User: I have a 70-residue minibinder for a PH (Pleckstrin Homology) domain-containing protein from Gammaproteobacteria. How does it sit?

Target: MAPSSEIKFSVRYGLGEYLGIVKEHAFDTADALRELRGFKRKLSLFFLQSFATVMFLYKSARVGQCDFTINSESVTRQSKSATGSVSWSKVKIIHSYNLGYLIELESGAMPIPYRVLSDIQRDHFLKSSQEI

Starting binder: MSEEERREFRAIREAFERLIEIVEELREAAKESGASSDLIEFLTALIPALKIVLHYFKYDEFEEEEEEQQ

Predicted starting complex, target first:
């Protein structure tokens, strides 16, 4: 099919899903946080979520809705503030978390909630990402 | 992204990086002053948690990655 495997979707991030993905990623990657117990763990999560909330609110006000175009070569994200394109070859890993995928780069990360993807688009996303 | 918007994102990123540095300095000061192990463990875990928050913020500074052929 030409143009094959190009998918387009839009995301307006919600705070709850953003925090959920951030929390899963934090426990997935930070041993010191994962090993905490009791009140220390709860307090650390409180600060993580508080700082993530502040950063989310500022970023959401500036970025707004993000329009993604994903094909076999790259991921392009367009918002009212910027347009960026990333080759799949620069993606370190794609995490599959409860609320969405996380595309991890060397210098950042792009969450993609499952709620914005149809079943067909999710299949295309997985195929595109696996080829790189 | 406009030049003004890019400067704003950079300023916020740098402020958050400074916050992480301050937490690192606090952890070291706590160790040197003989603070409780609970405080030291908390500060030790907070640092990577904050780095993860910063990691999600930094992507929006890149207007373009290396371009692929169209």
């Amino acid at each position: 099919m030409a143009p094959s495997s190009e998918i387009k979707f839009s995301v307006r991030y919600g705070l709850g899903e953003y925090l959920g993905i951030v929390k899963e990623h934090a426990f997935d990657t930070a041993d010191a946080l994962r090993e905490l117990r009791g009140f220390k763990r709860k307090l650390s999560l409180f600060f993580l979520q508080s700082f993530a909330t502040v950063m989310f609110l500022y970023k959401s006000a500036r970025v707004g809705q993000c329009d993604f175009t994903i094909n076999s070569e790259s991921v392009t994200r367009q918002s009212k503030s910027a347009t960026g394109s990333v080759s799949w070859s620069k993606v370190k890993i794609i995490h599959s978390y409860n609320l969405g995928y996380l595309i991890e780069l060397e210098s950042g990360a792009m969450p993609i909630p499952y709620r914005v993807l149809s079943d067909i688009q999710r299949d295309h996303f997985l195929k595109s990402s696996q080829e790189i | 992204m406009s030049e003004e918007e890019r400067r704003e994102f950079r300023a916020i990123r740098e402020a958050f990086e400074r916050l992480i540095e301050i937490v690192e300095e606090l952890r070291e000061a706590a160790k040197e002053s003989g603070a409780s192990s609970d405080l030291i463990e908390f500060l030790t875990a907070l640092i990577p948690a904050l780095k993860i928050v910063l990691h999600y913020f930094k992507y929006d500074e890149f207007e373009e990655e290396e371009e692929e052929q169209q």

Model: Its second helix makes most of the contacts. Binder F42, A45, V53 and F57 lie against a largely nonpolar helical surface, while H55, Y56 and Y59 reach the target's strands. Binder F9, I12, F16 and L19 pack alongside from the first helix, and acidic side chains pair with target K40, K59, R62 and R77. All structures and binding effects here are computed rather than measured, and may be mistaken.

This design is the first reference, and any variant predicted to beat the reference replaces it.

User: Comment on whether H55Q favours or disfavours binding.

Model: It is predicted to do neither. Histidine touches target S107 and G108 and hydrogen-bonds to the G108 backbone. Glutamine keeps that bond, adds one to target E104 and trades S107 for A109, so either polar side chain seems to serve.

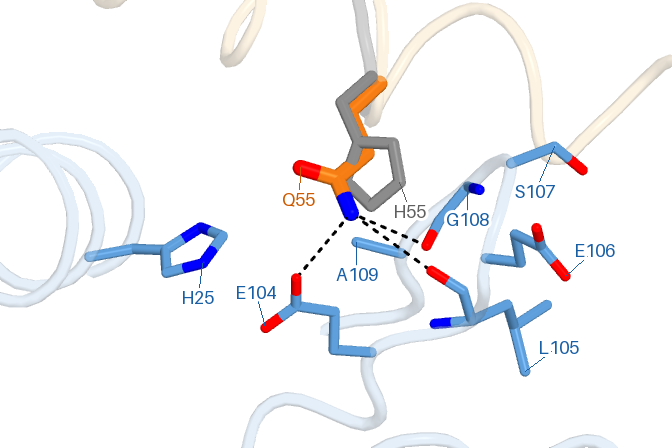
H55Q near target E104, G108 and A109, with the old side chain gray, the new one orange and target residues blue. In every panel, a dashed line is a polar contact in that particular model; the discussion ignores those that don't recur across predictions.

User: Rate F42I+Y59W+E63R+E64L: helps, hurts, or neutral?

Model: Neutral, as modelled. Isoleucine at 42 touches target K40 in place of L43, S44 and F47. Tryptophan at 59 keeps target R77, L105 and M110 but leaves G108. Binder positions 63 and 64 make little contact before or after, and binder I12 and L46 lose some packing. Opposing effects could be cancelling out.

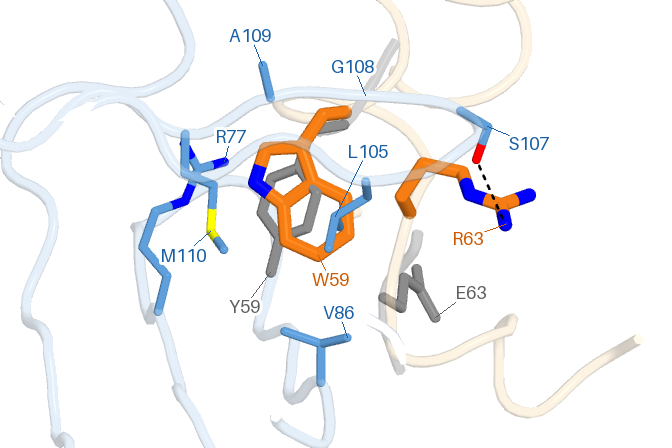
Y59W and E63R near target R77, V86, L105 and M110.

User: I only have budget for variants that improve binding. Does E5V+E8L+A49R+L50A qualify?

Model: It doesn't; predicted binding goes down, with no reliable pose. Binder E5 has no steady partner, but E8L removes a salt bridge to target R62, A49R puts a long, charged side chain against target L48, and L50A shortens one that meets target F51. Any of these could contribute.

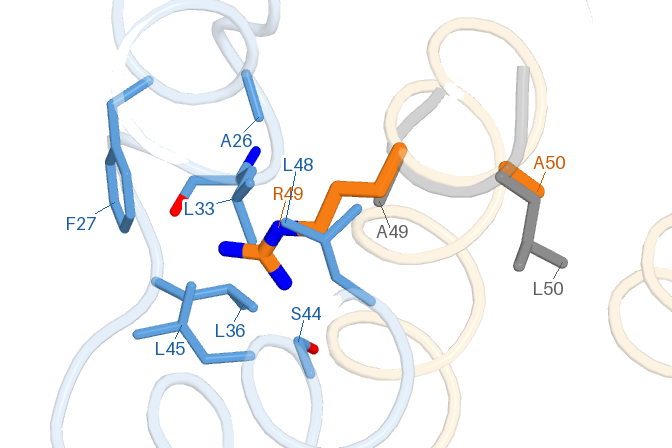
A49R and L50A, laid onto the reference pose, near target L33, S44 and L48.

User: Real talk, is F42L+F57I+E65Q+Q69E bad news for binding?

Model: Yes, predicted binding suffers, and the binder's placement becomes uncertain. Binder E65 and Q69 lie off the interface, so suspicion falls on the lost rings: F42 against target L43, S44 and F47, and F57 against target M55, Y58 and K59.

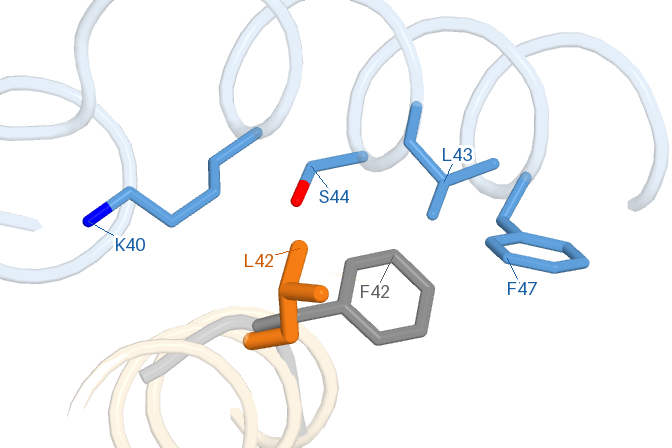
F42L near target K40, L43, S44 and F47.

User: Does F42Y alone favour or disfavour binding?

Model: It disfavours binding in the prediction, leaving no dependable pose. Tyrosine adds only a hydroxyl, so the patch around target L43 and F47 may lack room or a hydrogen-bond partner for it.

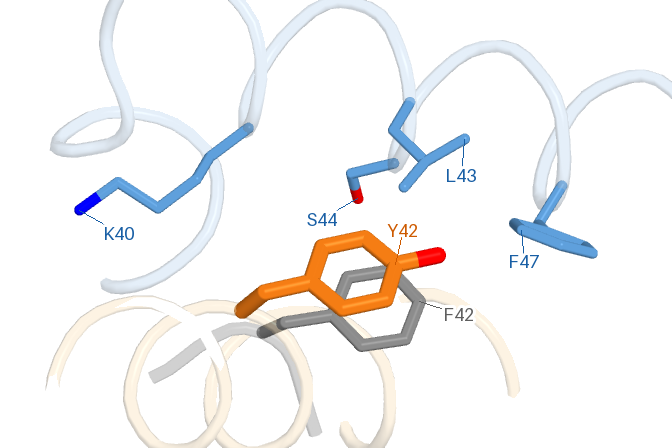
F42Y beside target L43, S44 and F47.

User: Rate F57P: helps, hurts, or neutral?

Model: It is predicted to hurt, and no convincing complex emerges. Proline removes the ring that lies on target M55, Y58 and K59. It also cannot donate a helical backbone hydrogen bond, so it may distort the binder itself.

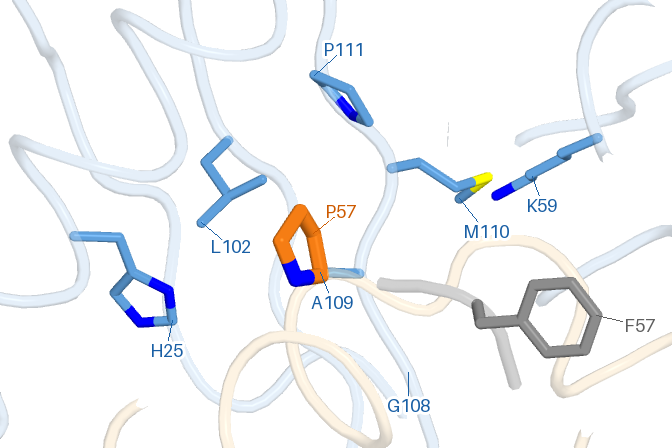
F57P, laid onto the reference pose, near target H25, K59 and P111.

User: Does F9Y+A45E+H55F+F62V earn a place in my budget?

Model: It doesn't; predicted binding falls and the pose is unresolved. A45E brings a charge against nonpolar target A32, L33 and L36, and H55F removes the side chain's ability to hydrogen-bond to target G108. F9Y adds a hydroxyl near target Y58 and R62, while binder F62 only grazes target G84. The effects cannot be separated.

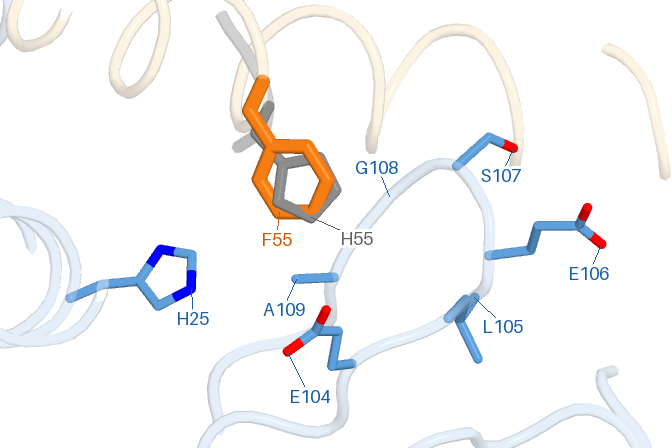
H55F near target E104, S107 and G108.

User: Real talk, is D38W+V53W+E64T+E66W bad news?

Model: Yes, binding is expected to suffer, with no trustworthy pose. D38W gives up a salt bridge to target K40, and V53W may be too bulky for valine's place against target F51, A52 and M55. Binder E64 and E66 have little contact to lose.

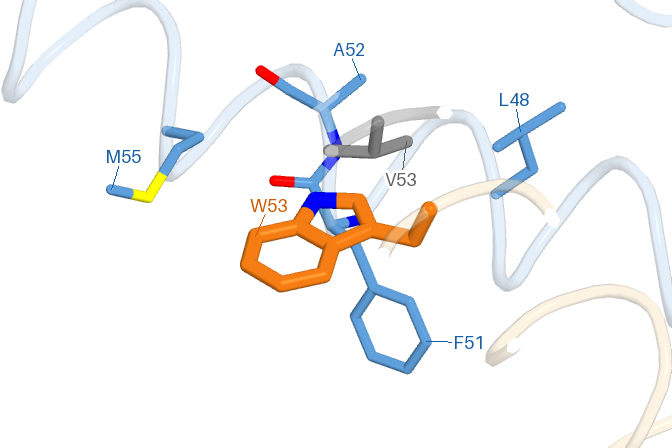
V53W near target L48, F51, A52 and M55.

User: Comment on how S2Y+D38L+F42A+E68S affects binding.

Model: It disfavours predicted binding, and the binder finds no clear position. Binder S2 and E68 have no steady partners. The likelier causes are losing D38's charge beside target K40 and most of F42's bulk against target L43 and F47.

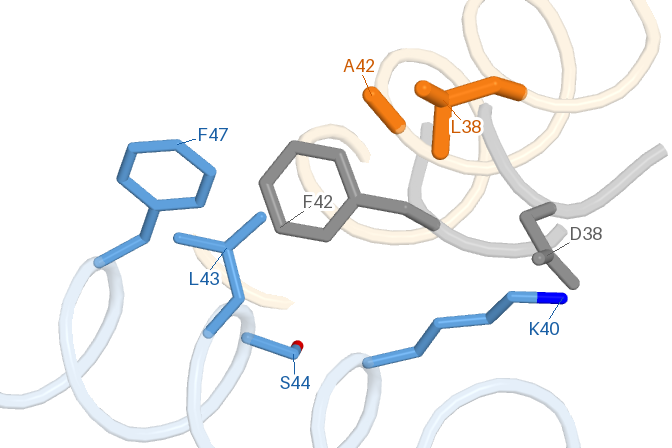
F42A and D38L near target K40, L43 and F47.

User: Rate E5S+F42Y+L50F+V53Q.

Model: It hurts in the model, leaving the pose in doubt. L50F adds bulk against target F51, V53Q puts a polar amide on the same nonpolar surface, and E5S lies off the interface. F42Y is unfavourable alone, so the others cannot be judged.

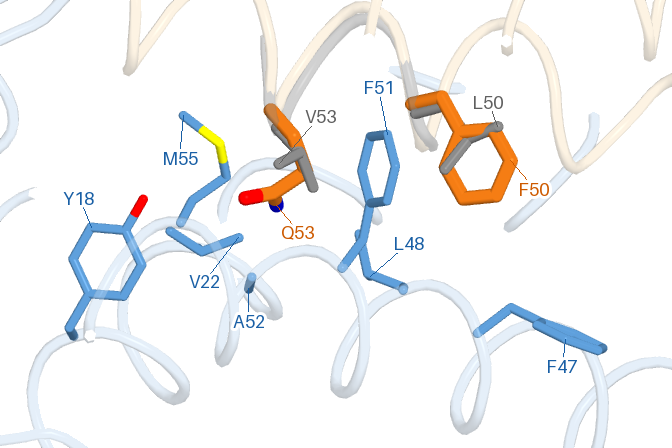
V53Q and L50F near target F47, F51 and M55.

User: Does F42L on its own qualify for my budget?

Model: It doesn't; predicted binding is flat. Leucine keeps target L43 and reaches K40 while giving up S44 and F47, so a sizeable nonpolar side chain seems enough. This makes F57I the stronger suspect in the earlier variant containing both, though it is never tested alone.

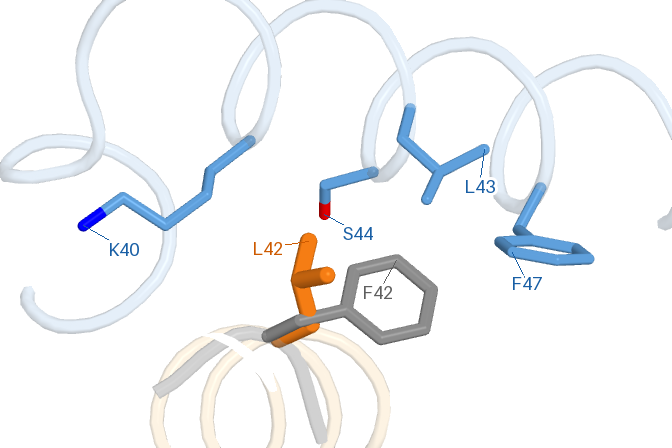
F42L among target K40, L43, S44 and F47.

User: Real talk, is Y56N bad news for binding?

Model: No, good news: predicted binding rises, and this becomes the reference. Asparagine keeps the contact with target V22 and the hydrogen bonds to H25 and K59, but loses Y18, L102, A109 and P111. Those losses do not explain a gain, though the helix may settle differently. Binder I52 now reaches target H25 and T29 and binder H55 bonds to target E104, while binder V53 leaves target M55.

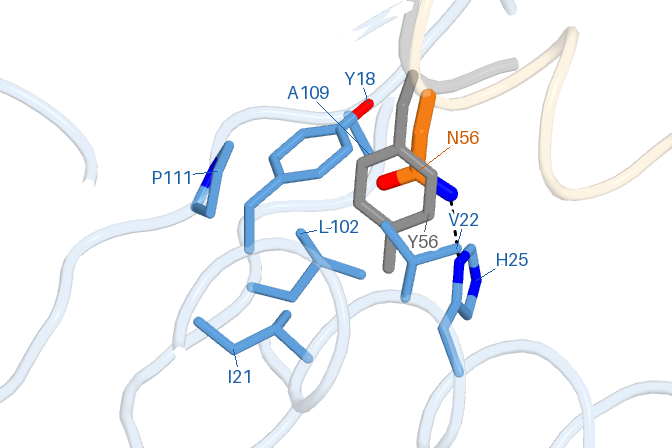
Y56N near target Y18, V22, H25 and L102.

User: Comment on whether E63Y favours or disfavours binding.

Model: It favours predicted binding and joins Y56N in the reference. In the Y56N design, binder E63 forms a salt bridge with target R77. Tyrosine instead lies on target G84 and V86, while binder I52 loses target T29. Covering this strand surface with a ring may be worth more than the charge pair.

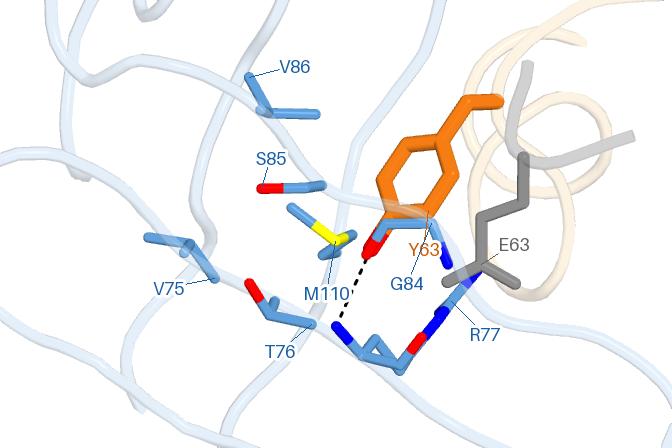
E63Y near target R77, G84 and V86.

User: Rate F9L: helps, hurts, or neutral?

Model: It hurts, by the prediction. Leucine still touches target Y58 and adds R62, but binder E8 and F57 both stop packing against Y58. The phenylalanine ring may help hold that cluster together.

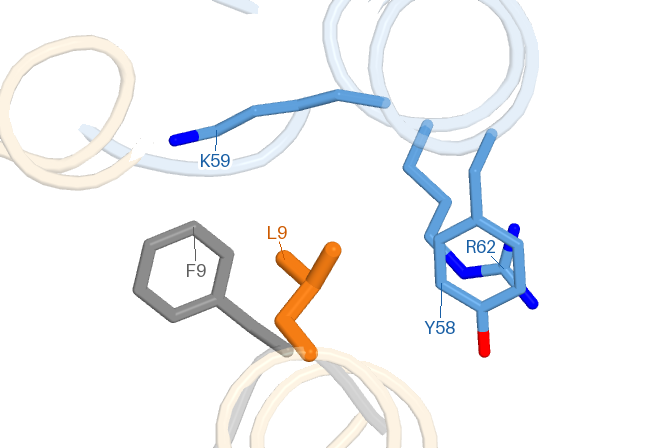
F9L near target Y58, K59 and R62.

User: Is M1Y+E41A+A49I+E61D worth my budget?

Model: It isn't; predicted binding drops sharply, with no credible pose. E41A removes a salt bridge to target K40, A49I may crowd target L48, and M1Y changes the residue resting on target S81. Binder E61 has no steady partner. No single cause is isolated.

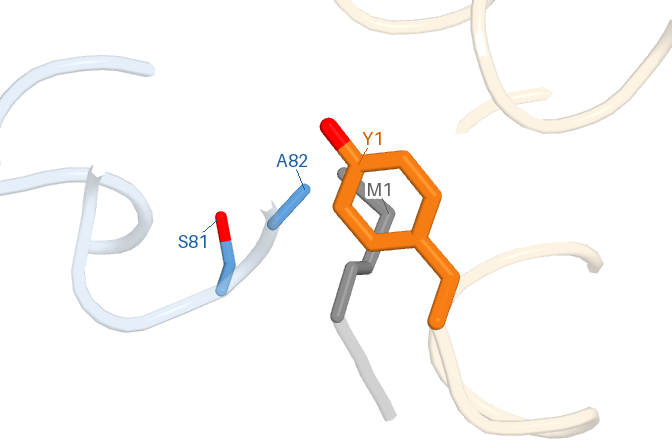
M1Y near target S81 and A82.

User: Real talk, is I52T+N56F+Y59W+D60S bad news?

Model: No, predicted binding rises, and all four substitutions enter the reference. Phenylalanine at 56 trades asparagine's hydrogen bond to target H25 for packing against Y18, I21, V22, H25 and L102. Tryptophan at 59 moves from target L105 and G108 to Y13, K59, C66, R77, A109 and M110. Threonine at 52 keeps target A26 but loses H25, serine at 60 gives up salt bridges to target K59 and R77, and binder V53 leaves target L48.

Broader aromatic packing plausibly outweighs the losses, but no substitution can take the credit alone. Y59W also appears in an earlier neutral variant, so its surroundings may matter.

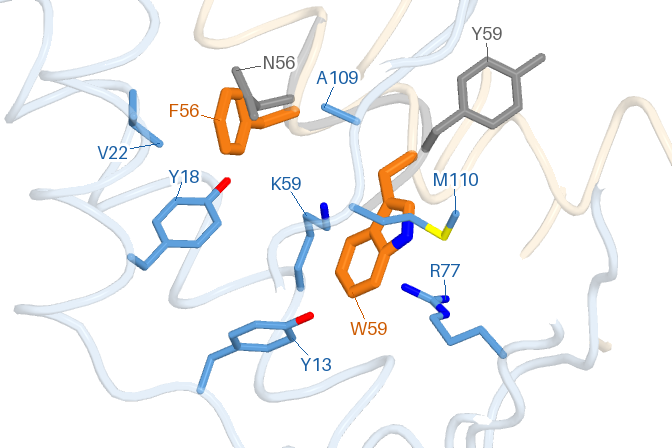
Y59W and N56F near target Y13, Y18, V22, R77 and M110.

User: Does E61P favour or disfavour binding?

Model: Neither, as computed, so it is not kept. Glutamate has no steady partner, while proline touches target G84, and binder E8 loses its packing on target Y58. Proline may be tolerated here because it sits beyond the helix's main contact stretch.

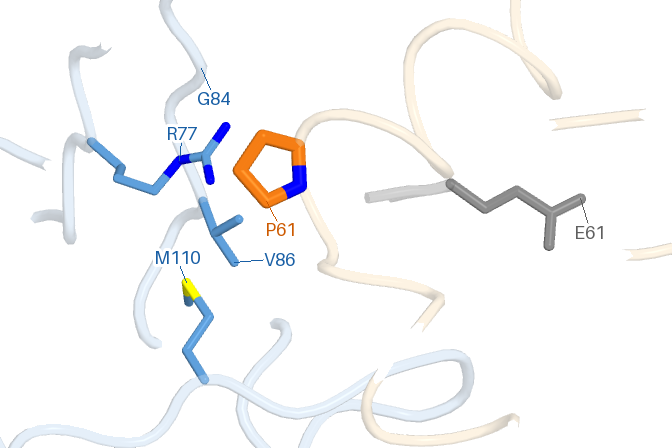
E61P near target R77, G84 and V86, with the old binder laid onto the new pose.

User: Rate A45L.

Model: It is predicted to hurt badly. Alanine nestles against target A32, L33 and L36, whereas leucine keeps only L36. Binder D38 loses its salt bridge to target K40 and binder L19 leaves target F51, despite new contacts from binder P48, T52 and H55. The larger side chain probably pushes the helix out of position.

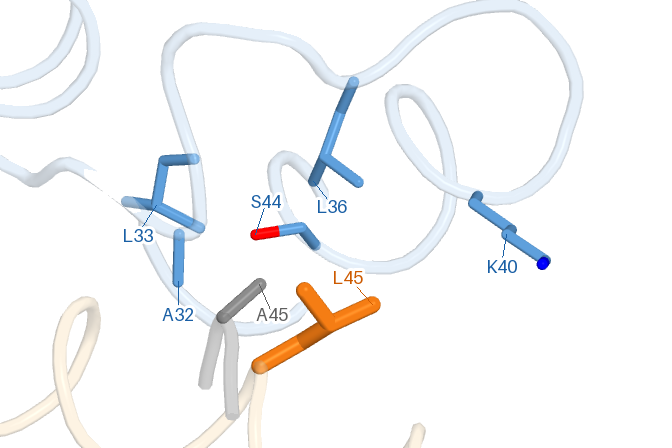
A45L near target A32, L33 and L36.

User: Does E5L+F42L+F56V+Y63A qualify for my budget?

Model: It doesn't; predicted binding falls steeply. Valine at 56 loses target I21, H25, L102 and the backbone bond to K59, though it gains P111. Alanine at 63 loses target R77 and G84. Leucine at 5 replaces a salt bridge to target R62 with packing, and leucine at 42 leaves target F47. Binder E8, V53 and F57 also shed contacts, while F9 and T52 gain some. F42L is neutral in the starting design, which points towards the other substitutions without singling one out.

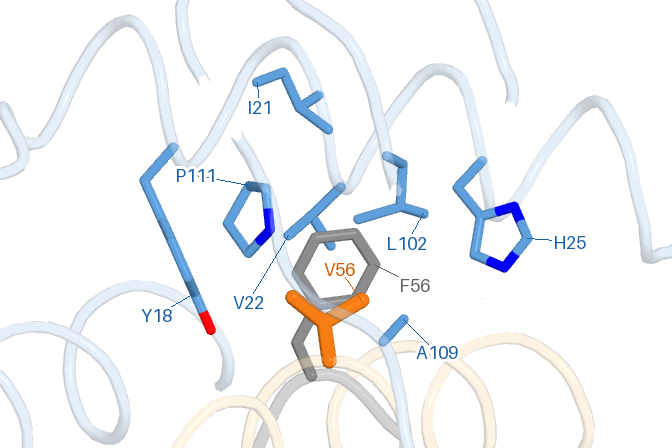
F56V near target Y18, V22, H25 and P111.

User: Which design is best overall?

Model: The current reference, which differs from the start by I52T+Y56F+Y59W+D60S+E63Y. It has a confidently modelled interface and far better predicted binding than the starting design.

Final binder: MSEEERREFRAIREAFERLIEIVEELREAAKESGASSDLIEFLTALIPALKTVLHFFKWSEFYEEEEEQQ

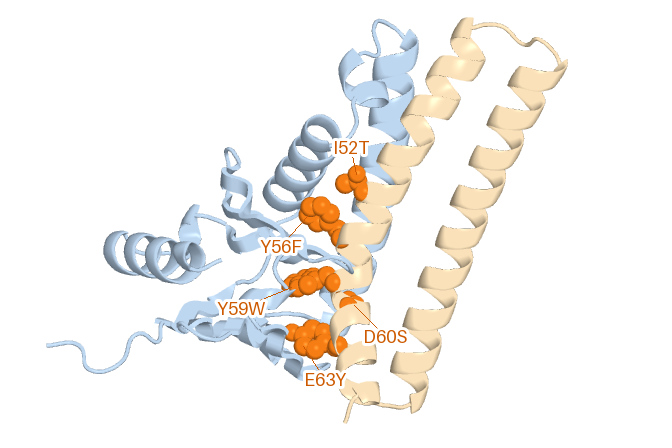
The final complex, with the target pale blue, the binder pale orange and side chains that differ from the start as orange spheres.

User: What does this target want from a binder?

Model: The predictions favour a closely fitted nonpolar helix face. That means alanine at binder 45 against target A32, L33 and L36, phenylalanine or leucine at 42 against target L43, and phenylalanine at 9 and 57 around target Y58. Binder A49, L50 and V53 line the surface around target L48 and F51, and are only changed in unfavourable combinations.

Towards the strands, the best design uses aromatics: F56 by target V22 and H25, W59 by target R77 and M110, and Y63 by target G84. Only Y63's benefit is isolated, and asparagine beats the original tyrosine at 56, so size alone is not the rule. Binder 55 accepts histidine or glutamine as a hydrogen-bonding partner for target G108. Acidic residues facing target K40 and R62 look worth keeping, although those pairing with R77 appear dispensable.

The predictions argue against leucine at binder 45 or 9, tyrosine at 42 and proline at 57, and suggest caution with bulky or charged side chains at 49 and 53.